User: The target is a response regulator receiver domain-containing protein from Hyphomicrobiales.

Target sequence: MRILVVEDDPLIREFVVDALREEGHQVIHAADGEEALAWCKRKVAEVLVTDVKLPGKIDGWQIAEQCREHDPRLPVIYATGFSPVTPRPVAGSLVLQKPYHPDQVVAAIREMTGRKR

Starting minibinder: GAAENDRLRLRRKRRGARYGREVLAAMRRGGLSEELKRAFEAFVAKYLRDLDDNRDNPGFQEFAEAMFLPYAQEAVRRAARDHPELANAVDFNQ

Computed backbone of the complex, before any changes:
Amino acid sequence: MRILVVEDDPLIREFVVDALREEGHQVIHAADGEEALAWCKRKVAEVLVTDVKLPGKIDGWQIAEQCREHDPRLPVIYATGFSPVTPRPVAGSLVLQKPYHPDQVVAAIREMTGRKR
Amino acid sequence: GAAENDRLRLRRKRRGARYGREVLAAMRRGGLSEELKRAFEAFVAKYLRDLDDNRDNPGFQEFAEAMFLPYAQEAVRRAARDHPELANAVDFNQ
């Protein structure tokens, strides 16, 4: 599947992207909300995986909401951690608590898309 | 109190800095890319800075360490893929 991964930490991003590519997914990655929204506007992603807290003014809640404006059924997986912002997940999304292993992202995508190996 | 919290923070910093150096050495011996090693150095530096920037928030410091440790351990696992002797060479608690 084509997966948009939004993660600003280059180490975490590398580990997640590698795990998804090993499973045969095509991965687009973004380091902040502005880059993520540019990809969402193109409607190329089939799954959104986003960190909640990101540098800049746009957080993961906003990214998912705006991406769903372009693709109302877009599967969304959030990665949440230590944040003062009140959670507002989009309908039918999945939330992973940090810290998580990259294999948990792989498993979450399988669950949400119904895909078998 | 405040003095006890400061001692705990400094202990986390010393342990994190030592473990970060040992993991980086393992990554070098394991032949991991320069890009991945630079990303790990930045990850350690951010962790140590977060401990200082949040000295008044022990809950955040505990969370920061909980985030730091599993990814540092994953870097060791990656290094040990073709060098299995590295899997047990690094110990966070020592």
């Amino acid at each position: 599947m084509r997966i948009l991964v939004v993660e600003d930490d280059p180490l975490i991003r590398e580990f997640v992207v590698d795990a998804l590519r090993e499973e045969g997914h095509q991965v687009i990655h973004a380091a902040d909300g502005e880059e993520a929204l540019a990809w969402c506007k193109r409607k190329v992603a089939e799954v959104l995986v986003t960190d909640v807290k990101l540098p800049g003014k746009i957080d993961g809640w906003q990214i998912a909401e705006q991406c769903r404006e372009h693709d109302p059924r877009l599967p969304v997986i959030y990665a949440t951690g230590f944040s003062p912002v009140t959670p507002r997940p989009v309908a039918g999304s999945l939330v992973l608590q940090k810290p998580y292993h990259p294999d948990q992202v792989v498993a979450a995508i399988r669950e949400m898309t119904g895909r078998k190996r | 109190g405040a003095a006890e919290n400061d001692r705990l923070r400094l202990r986390r910093k010393r342990r994190g800095a030592r473990y970060g150096r040992e993991v980086l050495a393992a990554m070098r011996r394991g032949g991991l890319s320069e890009e991945l090693k630079r990303a790990f150095e930045a990850f350690v530096a951010k962790y140590l800075r977060d401990l200082d920037d949040n000295r008044d928030n022990p809950g955040f410091q505990e969370f920061a360490e909980a985030m730091f440790l599993p990814y540092a351990q994953e870097a060791v696992r990656r290094a040990a893929r073709d060098h299995p002797e590295l899997a047990n060479a690094v110990d966070f608690n020592q």

Where does the binder sit?

Advisor: Its second and third helices cover a hydrophobic patch formed by the target's Pro10, Leu11, Ile12 and Phe15, bordered by acidic Asp9, Glu14 and Asp18. The third helix also reaches target loops carrying Phe82, Lys98, Pro99 and Tyr100. All structures and outcomes here are computed, not measured.

User: Does K46R make this a better binder?

Advisor: No, it's predicted to be about the same. Binder Lys46, in helix 2, only grazes target Asp9, while arginine forms salt bridges with target Asp8 and Asp9. These bring no clear gain, perhaps because water competes for the charges. The starting design remains the running best.

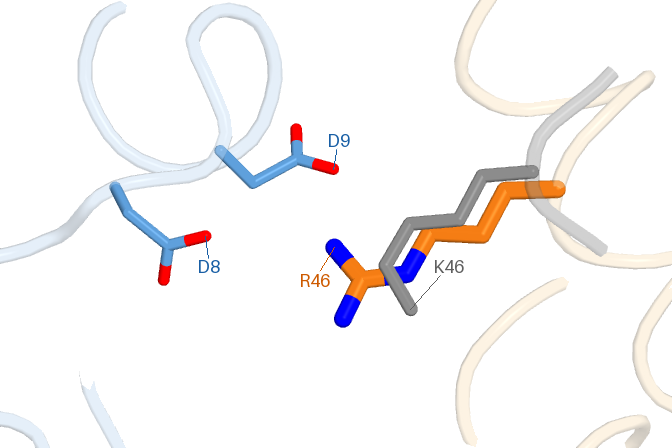
K46R beside target Asp8 and Asp9, with the old side chain gray, the new one orange and target residues blue. These views use one predicted model apiece and draw its polar contacts as dashes; the text follows the consensus of the predictions, so the two can differ.

User: Any binding benefit from E74D?

Advisor: None, it's a large predicted liability. Binder Glu74, in helix 3, rests against target Phe15, and the mutant has no reliable bound arrangement. Aspartate keeps the charge but is one carbon shorter, so reach may matter here.

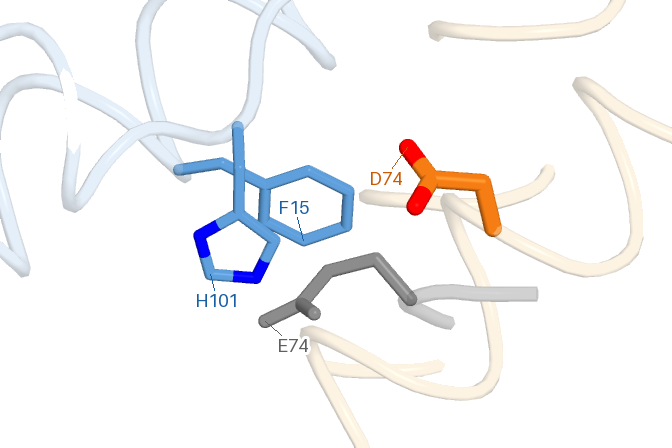
E74D overlaid on the earlier pose, with target Phe15 and His101.

User: If we introduced Y71E and A75V, should we expect improvement?

Advisor: No, expect a steep decline. In helix 3, binder Tyr71 lies against target Ile12 and Phe15 and hydrogen-bonds to the backbone of target Tyr100, while binder Ala75 just brushes that phenylalanine. The mutant cannot be placed with confidence. Burying a charge where the ring sits is plausibly costly, but the two substitutions aren't separated.

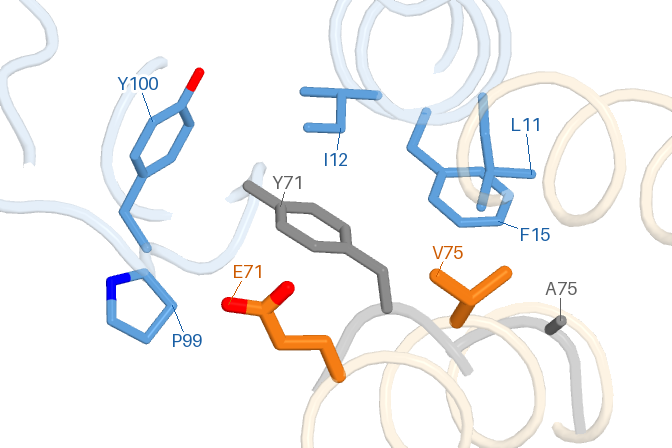
Y71E and A75V overlaid on the earlier pose, with target Leu11, Ile12, Phe15, Pro99 and Tyr100.

User: How would N57D with R78W change the interaction?

Advisor: It would weaken it greatly, by prediction, leaving the binder's position uncertain. Binder Asn57, in a loop, skims target Phe82. Binder Arg78, in helix 3, leans on target Phe15 and forms a salt bridge with target Asp18. Tryptophan cannot supply that charge pairing, though either substitution could be responsible.

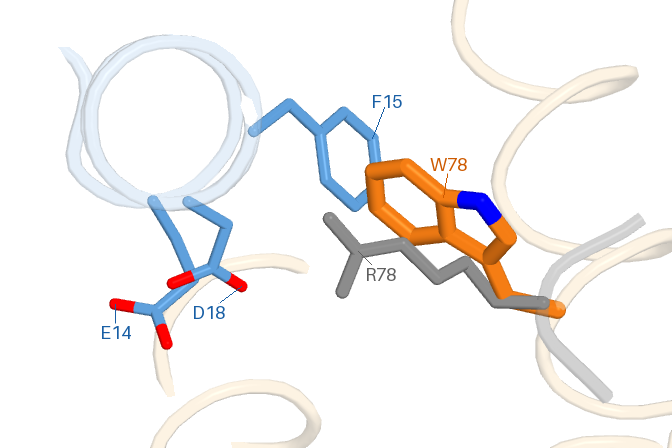
R78W overlaid on the earlier pose, with target Glu14, Phe15 and Asp18.

User: Does A66R make the binder better?

Advisor: No, it's predicted to be far worse. Binder Ala66, in helix 3, hardly meets target Pro99, and the mutant finds no convincing fit. So faint a contact doesn't explain the loss, although arginine may be too bulky there.

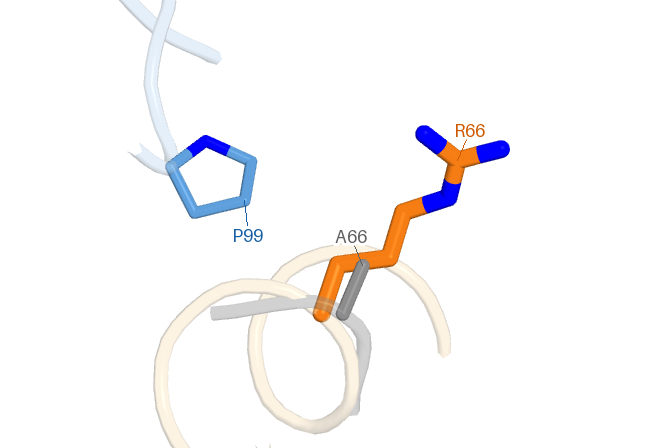
A66R overlaid on the earlier pose, with target Pro99.

User: Any benefit from M67S?

Advisor: None, it's a predicted liability. Binder Met67, in helix 3, nestles against target Lys98 and Pro99. With serine the placement becomes doubtful, probably because a short polar group cannot cover the proline ring and the lysine's hydrocarbon stem.

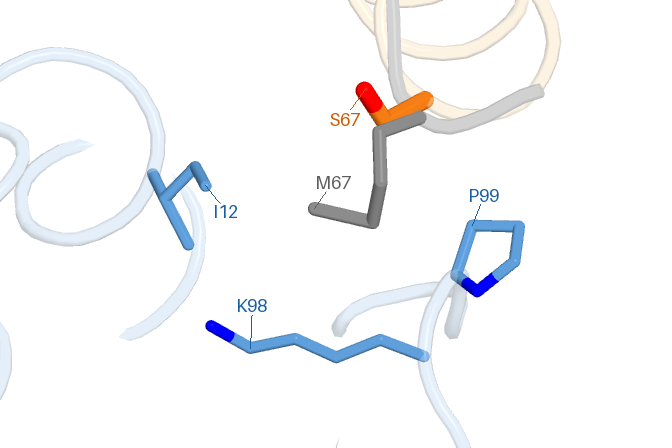
M67S overlaid on the earlier pose, with target Ile12, Lys98 and Pro99.

User: Should we expect F40M to improve things?

Advisor: No, expect a large decline. Binder Phe40, in helix 2, presses on target Leu11, and methionine yields no dependable complex. Both are hydrophobic, which suggests the ring's size or rigidity matters.

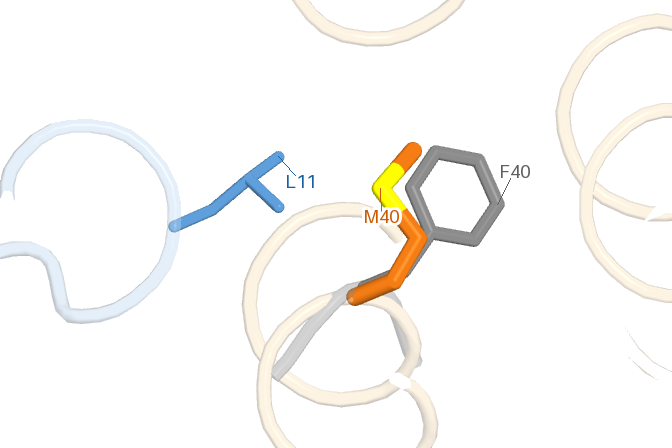
F40M beside target Leu11.

User: How would F40V with E74N change the interaction?

Advisor: It's predicted to weaken sharply, with no trustworthy bound structure. The binder's Phe40 and Glu74 touch target Leu11 and Phe15, respectively. Both replacements are shorter and may leave that patch poorly covered, but their shares of the loss are unknown.

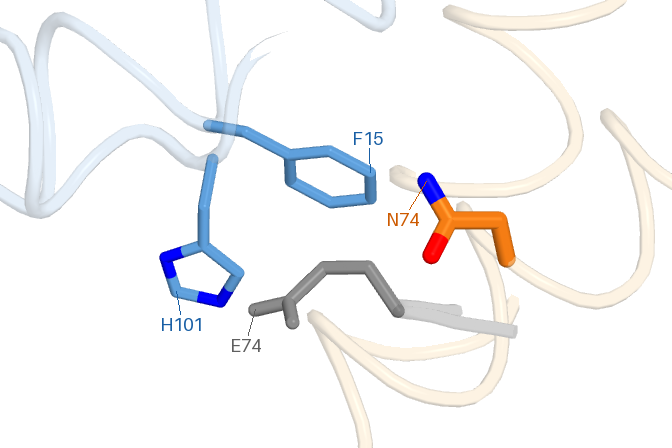
E74N overlaid on the earlier pose, with target Phe15 and His101.

User: Does A39S make it a better binder?

Advisor: No, a much worse one in the predictions. Binder Ala39, in helix 2, tucks against target Pro10 and Leu11, whereas the mutant's placement is unresolved. Serine's hydroxyl may give up water there without finding a hydrogen-bond partner.

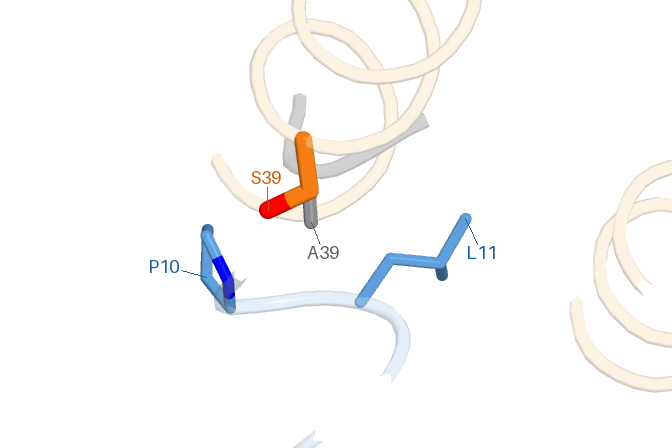
A39S beside target Pro10 and Leu11.

User: Any binding benefit from R77E?

Advisor: None, it's a severe computed liability. Binder Arg77, in helix 3, makes only glancing contact with target His101, and the mutant cannot be positioned reliably. That contact explains little, though adding negative charge near an acidic target could be unfavorable.

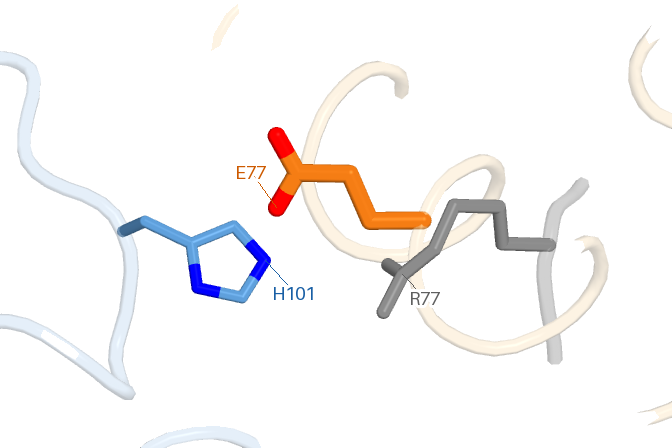
R77E overlaid on the earlier pose, with target His101.

User: If we introduced R78M, should the binder improve?

Advisor: No, expect a major decline, with no clear binding arrangement. Methionine could in principle cover target Phe15 as binder Arg78 does, but cannot form the salt bridge to target Asp18. Like the tryptophan mutant, this points to a need for positive charge.

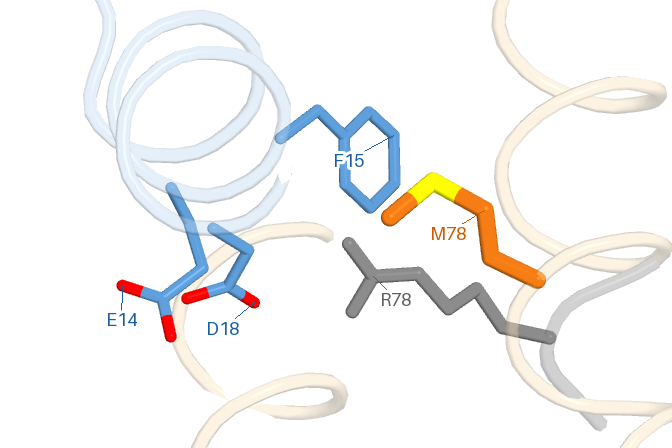
R78M overlaid on the earlier pose, with target Glu14, Phe15 and Asp18.

User: How would E35R change the interaction?

Advisor: It's predicted to strengthen it. Binder Glu35, in helix 2, has no consistent target contact, while arginine forms a salt bridge with target Glu14. The reversal probably adds attraction at the acidic rim without sacrificing any packing. This mutant becomes the running best.

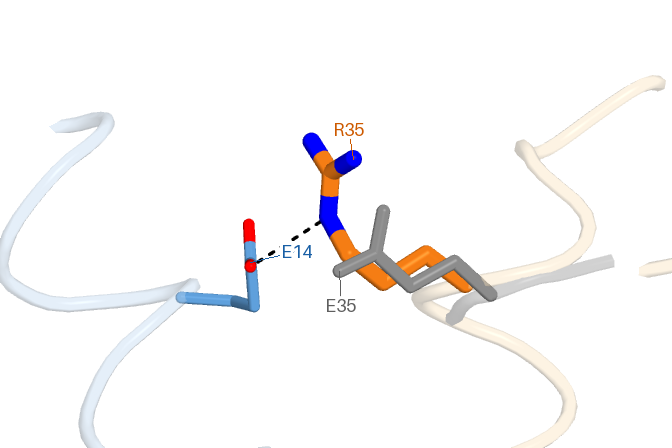
E35R beside target Glu14.

User: Does adding M67E and P70F make that a better binder?

Advisor: Yes, a far better one by prediction. Binder Glu67 trades methionine's packing against target Lys98 and Pro99 for a salt bridge to that lysine. In helix 3, binder Pro70 touches only target Pro99, whereas phenylalanine extends across target Pro99, Tyr100 and His101. Elsewhere, binder Asn57 settles against target Phe82, and binder Phe43 loses target Ile12. This mutant alone cannot apportion the credit, and both substitutions join the running best.

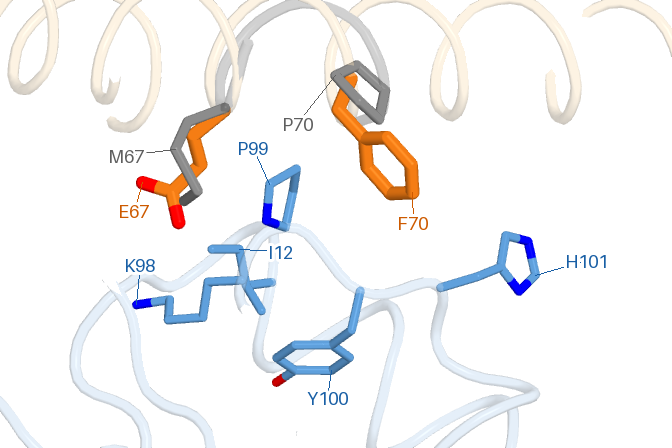
M67E and P70F with target Ile12, Lys98, Pro99, Tyr100 and His101.

User: Any benefit from N57D with A75K?

Advisor: None, the pair is a large predicted liability, with no credible bound geometry. Binder Asn57 now rests on target Phe82, and binder Ala75 lightly touches target Phe15. Each substitution puts a charge beside a hydrophobic ring, so either might be at fault.

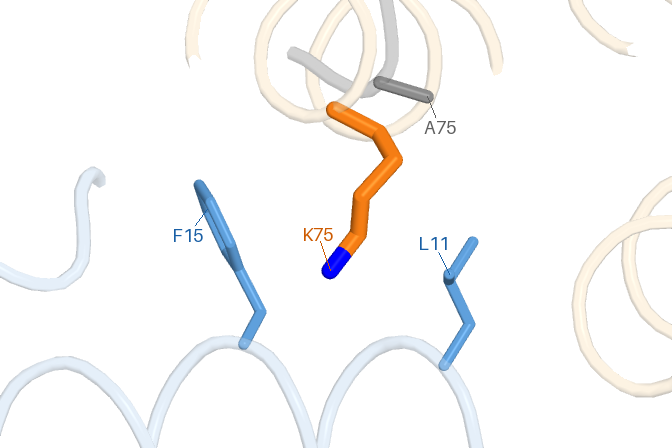
A75K beside target Leu11 and Phe15.

User: Should we expect improvement from Y71M?

Advisor: No, expect a steep decline. Binder Tyr71 contacts target Ile12, Phe15 and Pro99. Methionine touches target Leu11, Ile12 and Phe15, but loses both target Pro99 and the backbone hydrogen bond to target Tyr100. Binder Phe43 regains target Ile12, yet nonpolar packing apparently cannot replace a ring tipped with a hydroxyl.

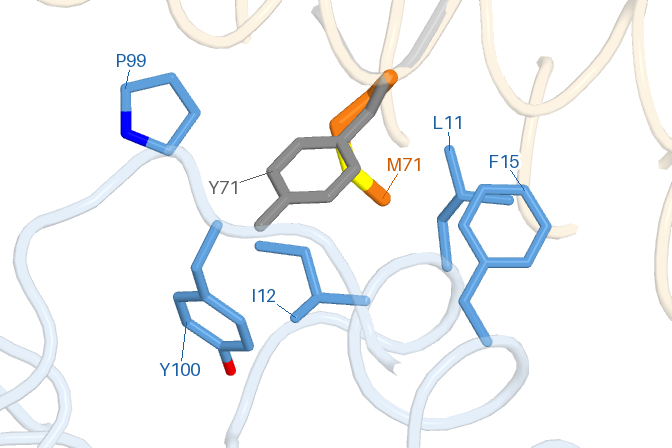
Y71M with target Leu11, Ile12, Phe15, Pro99 and Tyr100.

User: How would E67M change the interaction?

Advisor: It would strengthen it, as modelled. Restoring binder Met67 gives up the salt bridge and recovers packing against target Lys98 and Pro99, suggesting that nonpolar coverage is worth more here. Binder Glu74 also gains contact with target His101, and binder Arg78 hydrogen-bonds to the backbone of target Phe15.

This becomes the running best. It differs from the E35R mutant only by P70F, so that substitution accounts for the earlier large gain, perhaps through broader contact and removal of a helix-disrupting proline.

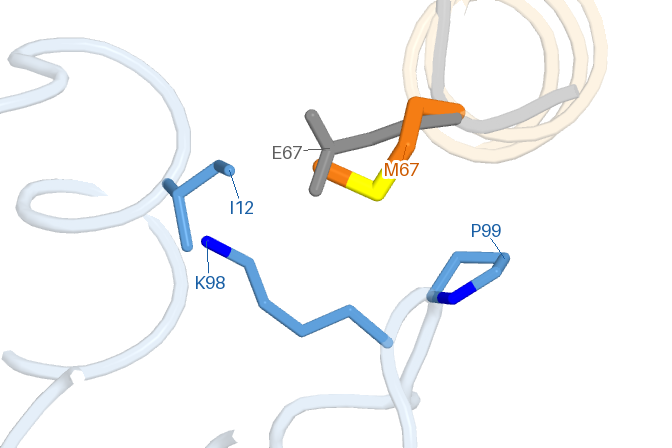
E67M with target Ile12, Lys98 and Pro99.

User: Which design is best overall?

Advisor: The one carrying E35R and P70F. It is predicted to be far better than the start, with a confidently modelled interface.

Final sequence: GAAENDRLRLRRKRRGARYGREVLAAMRRGGLSERLKRAFEAFVAKYLRDLDDNRDNPGFQEFAEAMFLFYAQEAVRRAARDHPELANAVDFNQ

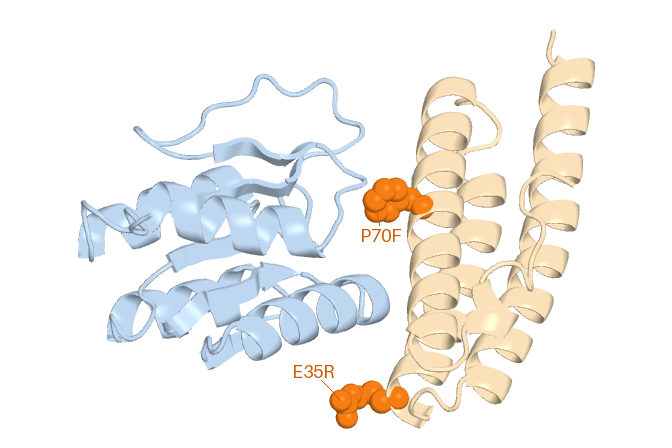
The final complex, with the target pale blue, the binder pale orange and the side chains changed by E35R and P70F as orange spheres.

User: What does this target want from a binder?

Advisor: The predictions favor a closely fitted hydrophobic center. The binder's small Ala39 and aromatic Phe40 and Phe43 surround target Leu11, while binder Phe60 and Phe63 cover target Phe82. Along the target loop from Lys98 to His101, they favor binder Met67 for nonpolar reach, Phe70 for its broad ring, and Tyr71 for packing plus a backbone hydrogen bond. Binder Glu74 appears to need its full length to meet target Phe15 and His101.

At the acidic rim, they favor positive charge: binder Arg35, Arg78 and Arg81 pair with target Glu14, Asp18 and Glu22, respectively. Extra salt bridges don't always help, as binder positions 46 and 67 show. On the binder, the predictions argue against replacing the rings at 40 and 71, putting polar groups at 39 or 67, placing arginine at 66, shortening Glu74, reversing the charge at 77 or removing it at 78.